Substitutions in a minibinder designed against an Acidaminococcus ferric uptake regulator

The target is a Fur family ferric uptake regulator from Acidaminococcus.

Target sequence: MLSPKELSEILKAKGMKITPQRLEVYRAFTGPEEHPTATEIYEKVRLQMPTLSFATIYQSLGFFCRLHLLQTIDVGDGVMRYDVEPRPHPHFRCEQCGKVFNLDFTYHKHLDQDVAKKTGFTIRCHQTYFLGTCRECQK

Starting binder sequence: GKEEEEKEYKELLKQMKELKKSLKPNQKRVMDKIIKQYKKVRGNPMALEMAREFVELMKQEKEDELIMFLLKTYLSPLNEIERKQ

Computed backbone of the complex, before any changes:
Amino acid sequence: MLSPKELSEILKAKGMKITPQRLEVYRAFTGPEEHPTATEIYEKVRLQMPTLSFATIYQSLGFFCRLHLLQTIDVGDGVMRYDVEPRPHPHFRCEQCGKVFNLDFTYHKHLDQDVAKKTGFTIRCHQTYFLGTCRECQK
Amino acid sequence: GKEEEEKEYKELLKQMKELKKSLKPNQKRVMDKIIKQYKKVRGNPMALEMAREFVELMKQEKEDELIMFLLKTYLSPLNEIERKQ
């Protein structure tokens, strides 16, 4: 996760500017362990900027995703979440409490190549997620 | 009031259906899900507020990737609202 200074330096190197609104959207992420939804980001940013619109949230998240500073994640519940770690890695969603976890397991980069070889498809990427019951919900 | 919010709900729904006509097939499928969910959360003030902005953004957006991103970004909050009901 980038500091505001690091973010500004990366954007300046690309000839881009960061607005105060975009900075607040990025600041809504507390670290790589949280996977907020757009609604959660909206609610959090409005505490600091009460007049912020949903349109600003959409445009800011899209801006960061296009720059590969965020990624979207899908964990099978129809709710899009965002991750400040843009490198692919596996996730887990607890079916009892809904909490999403990062998994410190090998990202299988050869899987894309294996699928392409067997199918003839052009593979851009894959995402891995697991479902089940977390340790807390098993108690 | 209540009558004015209901009139706006119906107008925004009408605009979503109109916007759908110009969408590509994969985009239409997501818009259909949006319309279905919007009906399920009828009366929710947050959903109505987001619908106003969604419709205006859809009128302005021309690039397929940005259209699909907008559609998915708006569908997700509707799913969240429905689950909390």
């Amino acid at each position: 996760m980038l500091s505001p200074k690091e973010l500004s330096e990366i954007l300046k190197a690309k000839g881009m500017k960061i607005t105060p609104q975009r900075l607040e959207v990025y600041r809504a992420f507390t670290g790589p362990e949280e996977h907020p939804t757009a609604t959660e980001i909206y609610e959090k940013v409005r505490l600091q900027m009460p007049t912020l619109s949903f349109a600003t949230i959409y445009q800011s998240l899209g801006f960061f995703c296009r720059l590969h500073l965020l990624q979207t994640i899908d964990v099978g519940d129809g709710v899009m979440r965002y991750d400040v770690e843009p490198r692919p890695h596996p996730h887990f969603r607890c079916e009892q409490c809904g909490k999403v976890f990062n998994l410190d397991f090998t990202y299988h980069k050869h899987l894309d190549q294996d699928v392409a070889k067997k199918t003839g498809f052009t593979i851009r990427c894959h995402q891995t997620y697991f479902l089940g019951t977390c340790r807390e919900c098993q108690k | 009031g209540k009558e004015e919010e209901e009139k706006e709900y119906k107008e925004l729904l009408k605009q979503m259906k109109e916007l759908k006509k110009s969408l590509k097939p994969n985009q239409k499928r997501v818009m259909d899900k949006i319309i279905k969910q919007y009906k399920k959360v009828r009366g929710n003030p947050m959903a109505l507020e987001m619908a106003r902005e969604f419709v205006e953004l859809m009128k302005q957006e021309k690039e397929d990737e940005l259209i699909m991103f907008l559609l998915k970004t708006y569908l997700s909050p509707l799913n969240e609202i429905e689950r909390k009901q």

All structures and outcomes described here are model predictions, and none is an experimental measurement.

The first variant is L66Y. Leu66, in the binder's fourth helix, lies against target Arg66 and hydrogen bonds through its backbone to target Tyr58. The substitution is predicted to be deleterious, and the parent sequence is retained. The complex cannot be modelled reliably, so the tyrosine's contacts are unknown, but a rigid aromatic ring may be too bulky here.

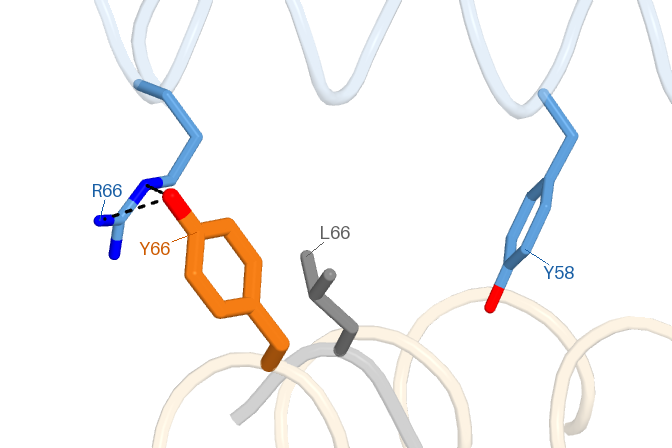
L66Y beside target Tyr58 and Arg66, with the old side chain in gray, the new one in orange and target residues in blue. These views use one predicted model apiece and draw its polar contacts as dashes; the text follows the consensus of the predictions, so the two can differ.

L66F+L70E changes the same leucine together with binder Leu70, which rests against target Tyr58. This pair is predicted to impair binding severely and is discarded. No dependable binding mode emerges. A ring at position 66 and a charge beside the Tyr58 ring are both plausible causes.

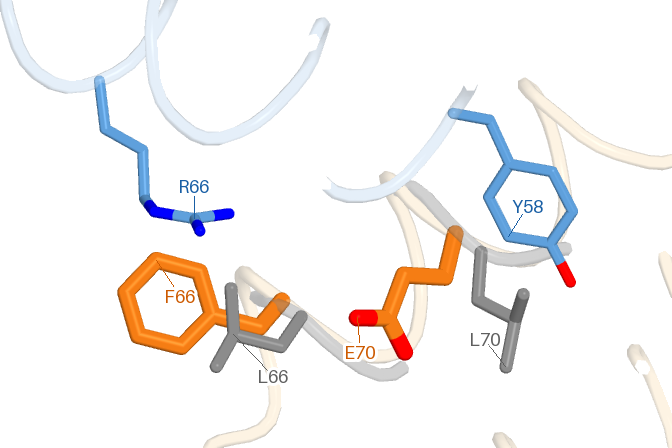
L66F+L70E with target Tyr58 and Arg66.

S76Q replaces a fourth-helix serine that touches Met80 in a target loop and hydrogen bonds to its backbone. The variant is predicted to be strongly deleterious and is not kept. The binder's placement becomes uncertain. Glutamine can also form hydrogen bonds, but it is probably too long for such a close approach to the target backbone.

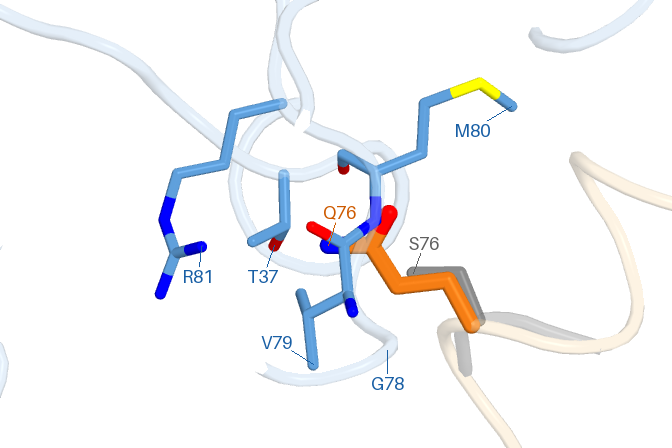
S76Q, overlaid on the parent pose, near target Gly78, Val79 and Met80.

F69L+T73V alters consecutive turns of the fourth helix, where Phe69 contacts target Tyr58, Leu61 and Gly62, and Thr73 contacts target Phe54 and Tyr58. Binding is predicted to be greatly impaired, so the parent sequence stands. The model gives no reliable complex. Leucine may cover this surface less well than phenylalanine, although the two substitutions are not separated here.

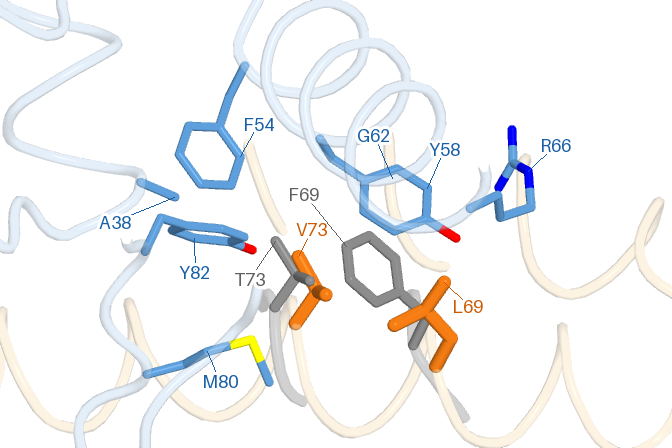
F69L+T73V with target Phe54, Tyr58 and Gly62.

L66E puts an acid in place of the binder leucine that meets target Tyr58 and Arg66. It is predicted to be neutral and is not adopted. Glu66 finds no lasting partner, despite the nearby arginine. Binder Leu57, Phe69 and Leu70 lose their packing with Tyr58, while binder Met46 reaches target Phe54. The contacts do not explain the unchanged outcome, which suggests that position 66 need not be hydrophobic.

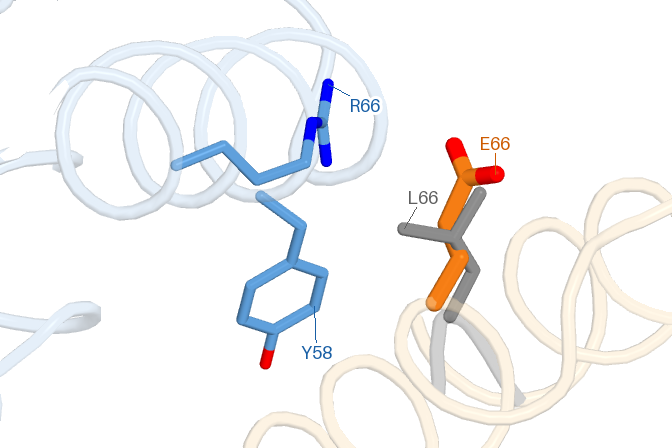
L66E with target Tyr58 and Arg66.

E49Y+E80V removes two binder glutamates. Glu49, in the third helix, hydrogen bonds to target Tyr42, while Glu80, in the fourth, hydrogen bonds to target Thr37 and Thr39 and touches Val79. The combination is predicted to be highly deleterious and is dropped. No trustworthy pose is obtained. Valine cannot replace the bonds to the threonines, but the tyrosine may also contribute.

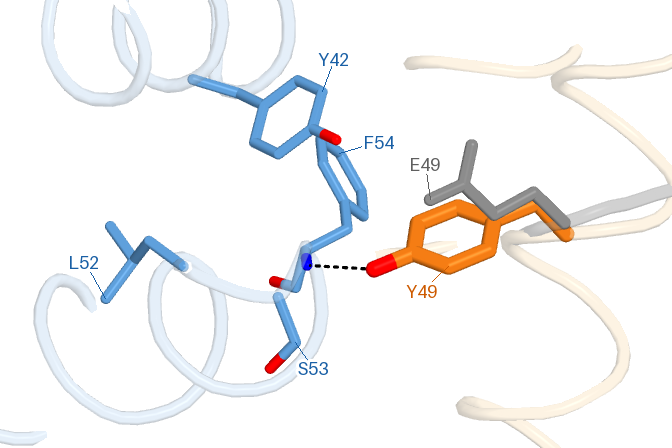
E49Y near target Tyr42, Ser53 and Phe54.

In T73I+S76M, larger hydrophobic residues replace binder Thr73, which lies against target Phe54 and Tyr58, and binder Ser76, which bonds to the target Met80 backbone. The pair is predicted to impair binding and is not carried forward. Its contacts cannot be assigned with confidence. As with S76Q, a longer side chain lacking the serine hydroxyl may be responsible, though isoleucine could add crowding.

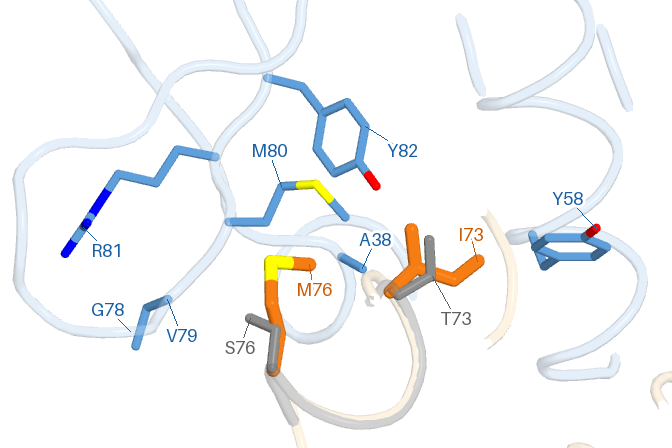
T73I+S76M, overlaid on the parent pose, with target Tyr58, Met80 and Tyr82.

M50Q changes a third-helix methionine that sits against target Tyr42 and Phe54. A strongly deleterious effect is predicted, and methionine is retained. The model no longer settles on a binding mode. Because the two side chains are similar in length, the likely problem is a polar amide where the aromatic rings favor a nonpolar partner.

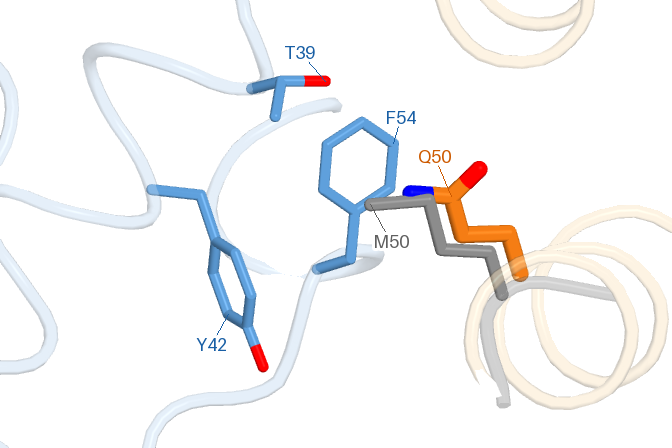
M50Q with target Thr39, Tyr42 and Phe54.

L70F+T73M enlarges two binder residues that contact target Tyr58, of which Thr73 also meets target Phe54. The variant is predicted to be deleterious, leaving the parent sequence in place. Phe70 only grazes target Gln59, and Met73 keeps Tyr58 but not Phe54. Binder Leu66 and Phe69 lose their hydrogen bond and packing, respectively, with Tyr58, suggesting that the added bulk disturbs the fit around this ring.

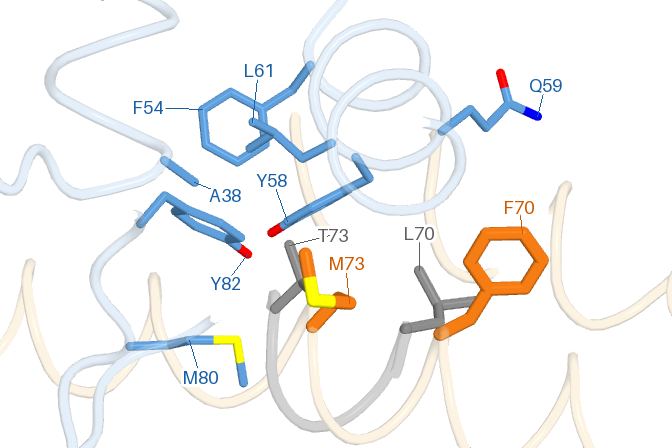
L70F+T73M with target Phe54, Tyr58 and Gln59.

L70I+S76T introduces β-branched residues at binder Leu70, next to target Tyr58, and binder Ser76, next to target Met80. Binding is predicted to be impaired, and neither substitution is kept. The pose is too uncertain to interpret. Both changes preserve the original chemistry, so at least one of these sites appears sensitive to shape.

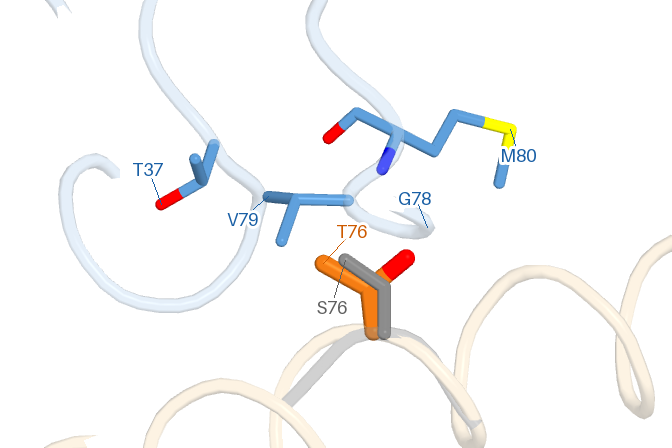
S76T, overlaid on the parent pose, near target Val79 and Met80.

P77M replaces a proline within the binder's fourth helix that touches target Phe54. It is predicted to be beneficial, and this variant becomes the parent sequence. Met77 keeps the Phe54 contact and extends to target Ala38 and Thr39. The longer nonpolar side chain probably fills space that proline leaves empty, and removing proline may also regularize the helix. The gain comes despite binder Glu80 now lying near the like-charged target Glu40.

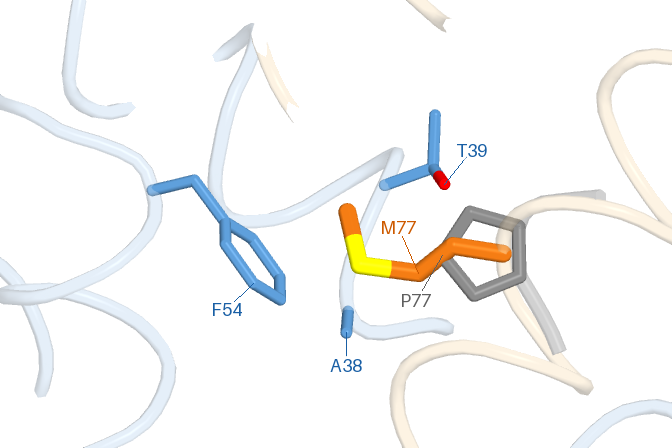
P77M with target Ala38, Thr39 and Phe54.

E49W changes binder Glu49, which in the new parent sequence hydrogen bonds to target Tyr42 and forms a salt bridge with target Arg46. The substitution is predicted to be neutral and is left out. Trp49 lies against target Tyr42, Ser53 and Phe54, and binder Arg83 gains packing with target Asp77, but binder Met50 loses Tyr42. The new packing seems roughly to offset the lost interactions.

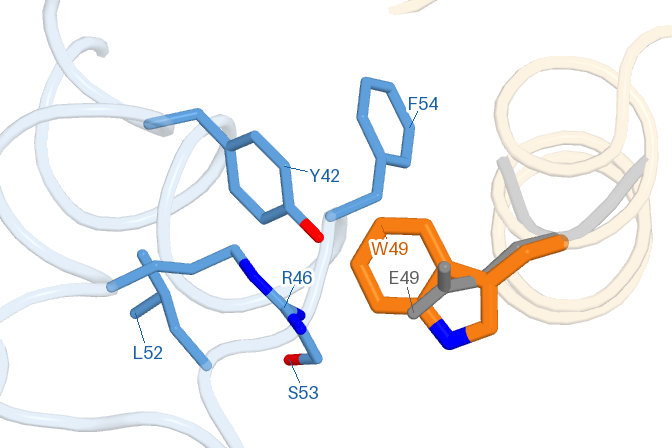
E49W with target Tyr42, Arg46, Ser53 and Phe54.

M46A+E80T shortens binder Met46, which contacts target Tyr42, and binder Glu80, which hydrogen bonds to target Thr37 and Thr39 near Glu40. The pair is predicted to impair binding and is set aside. Ala46 makes no persistent contact, and Thr80 merely touches Thr39. Binder Glu49 loses its salt bridge and binder Glu53 its bond to the target Ala55 backbone. These losses apparently outweigh new contacts from binder Glu61 to target Tyr58 and from binder Met77 to Tyr42.

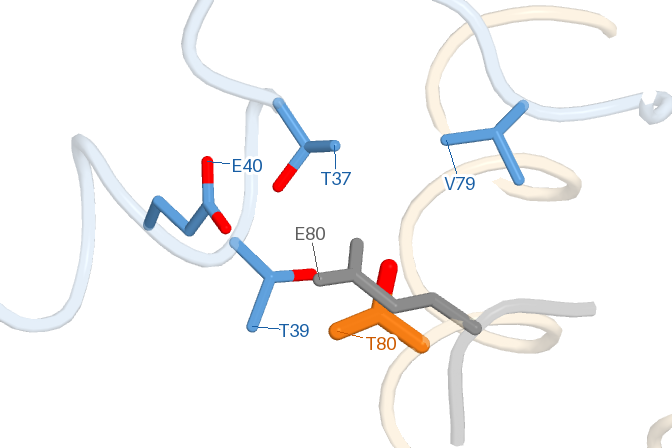
E80T with target Thr37, Thr39 and Glu40.

L57K+K72R replaces binder Leu57, a third-helix residue lying against target Ala55 and Tyr58, and binder Lys72, which only brushes target Met80. The variant is predicted to be deleterious, and the parent sequence is unchanged. Lys57 keeps the leucine's partners and adds target Gln59, while Arg72 remains peripheral. Binder Met46 loses target Tyr42, and binder Leu66 loses its bond to Tyr58. A charge at position 57 may shift the binder, although its effect is not isolated.

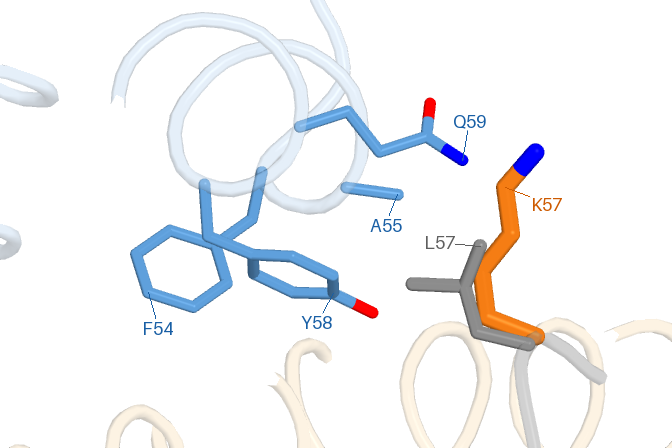
L57K with target Ala55, Tyr58 and Gln59.

E80L changes binder Glu80 alone, the partner of target Thr37 and Thr39 and a neighbor of target Glu40. It is predicted to impair binding, so glutamate stays. Leu80 touches target Thr39 and Glu43 without hydrogen bonding, and binder Met46, Glu49 and Glu53 each lose an interaction. Binder Glu61 and Met77 make the same gains as in M46A+E80T. The bonds to the threonines appear to be worth more than relief from charge repulsion.

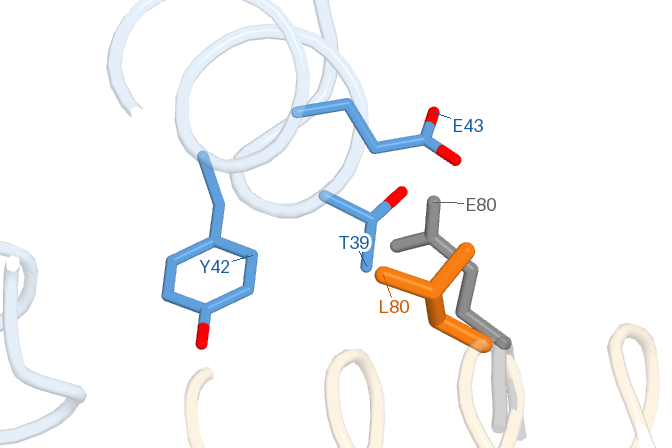
E80L, with the parent binder overlaid on the new pose, near target Thr39, Tyr42 and Glu43.

K36S+T73V combines a change at binder Lys36, a second-helix residue with no stable target contact, and one at binder Thr73, which now only skims target Ala38, Tyr58, Met80 and Tyr82. The pair is predicted to improve binding and becomes the parent sequence. Val73 rests against target Phe54, binder Glu61 hydrogen bonds to Tyr58, and Ser36 remains off the interface. Valine plausibly adds nonpolar surface without extra bulk, though Ser36 may contribute indirectly. In hindsight, F69L is the likelier liability in F69L+T73V.

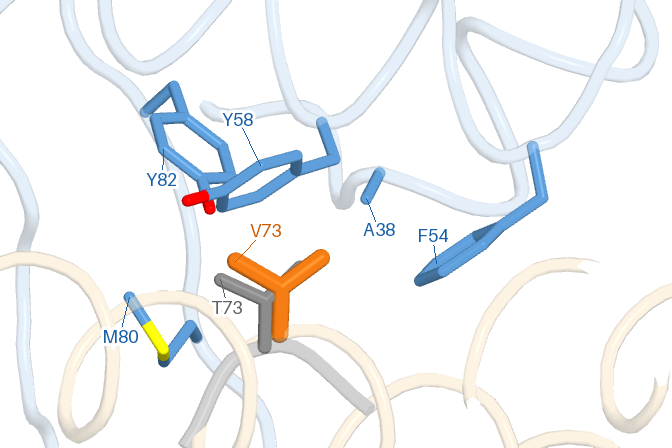
T73V with target Phe54, Tyr58 and Met80.

I34T+L66K changes binder Ile34, in the second helix and without a regular target partner, and binder Leu66, whose backbone bonds to target Tyr58. This variant is predicted to be beneficial and is adopted as the parent sequence. Thr34 gains no contact, and Lys66 keeps the backbone bond while placing a positive charge near target Arg66. These contacts do not account for the improvement, and neither substitution can be credited alone.

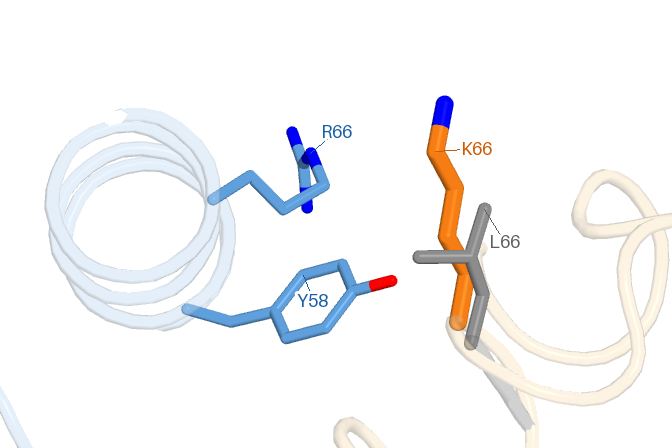
L66K with target Tyr58 and Arg66.

K66M+F69L replaces that lysine, which bonds to target Tyr58 near Arg66, and binder Phe69, which now spans target Tyr58, Leu61, Gly62, Met80 and Tyr82. The pair is predicted to be strongly deleterious and is not retained. Met66 keeps the backbone bond and lies against Tyr58 and Arg66, but Leu69 reaches only Tyr58. Binder Met77 loses target Tyr42, and gains by binder Met50, Ser76 and Arg83 do not compensate. Loss of the broad phenylalanine contact is the likely cause, consistent with F69L+T73V, although F69L is never tested alone.

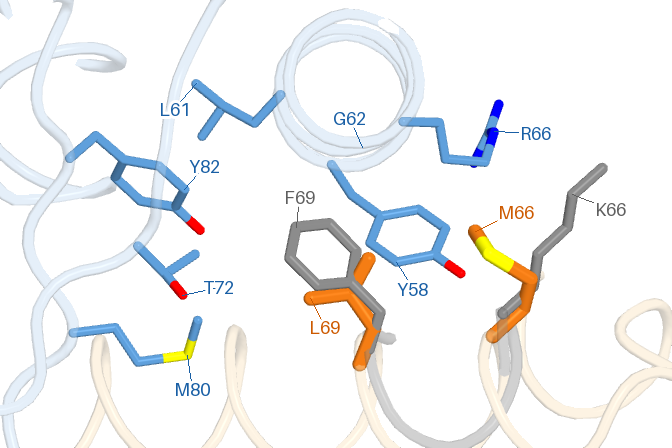
K66M+F69L with target Tyr58, Leu61, Gly62, Arg66, Met80 and Tyr82.

The best design overall carries I34T+K36S+L66K+T73V+P77M. It is predicted to bind far better than the starting design, and its interface is modelled with confidence.

Final binder sequence: GKEEEEKEYKELLKQMKELKKSLKPNQKRVMDKTISQYKKVRGNPMALEMAREFVELMKQEKEDEKIMFLLKVYLSMLNEIERKQ

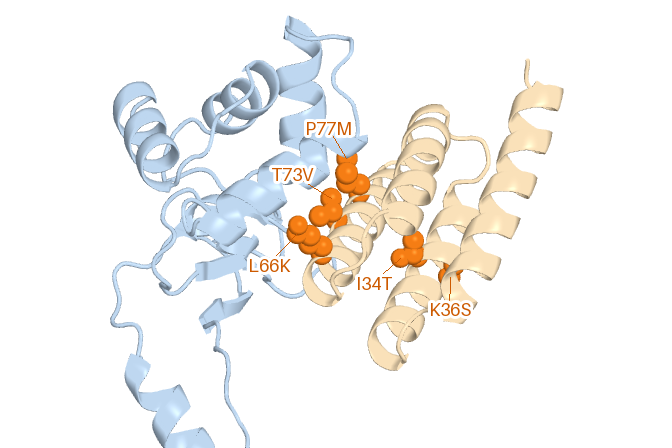
The final complex, with the target in pale blue, the binder in pale orange and side chains that differ from the start as orange spheres.

For this target, the predictions favor closely fitted nonpolar side chains around its Phe54 and Tyr58. On the binder, these are methionine at 50 and 77, leucine at 57 and 70, a compact valine at 73, and phenylalanine at 69, whose ring also reaches target Leu61, Gly62, Met80 and Tyr82. Binder Met46 and Met77 cover target Tyr42. The evidence is most direct for positions 50 and 77, where single substitutions were examined.

Around this core, the predictions favor keeping the hydrogen bonds from binder Ser76 to the target Met80 backbone and from binder Glu80 to target Thr37 and Thr39. Binder Glu53, Asn79 and Arg83 also bond to the target backbone, and binder Glu61 to target Tyr58, but these positions were not varied. Binder position 49 tolerates tryptophan, and position 66 accepts either charge.

The predictions disfavor an aromatic ring at binder position 66, a polar amide at 50, larger residues at 76 and loss of the glutamate at 80. On evidence from paired substitutions only, they also disfavor shrinking Met46 or Phe69, placing a charge at 57 or 70, and adding bulk at 70 or 73.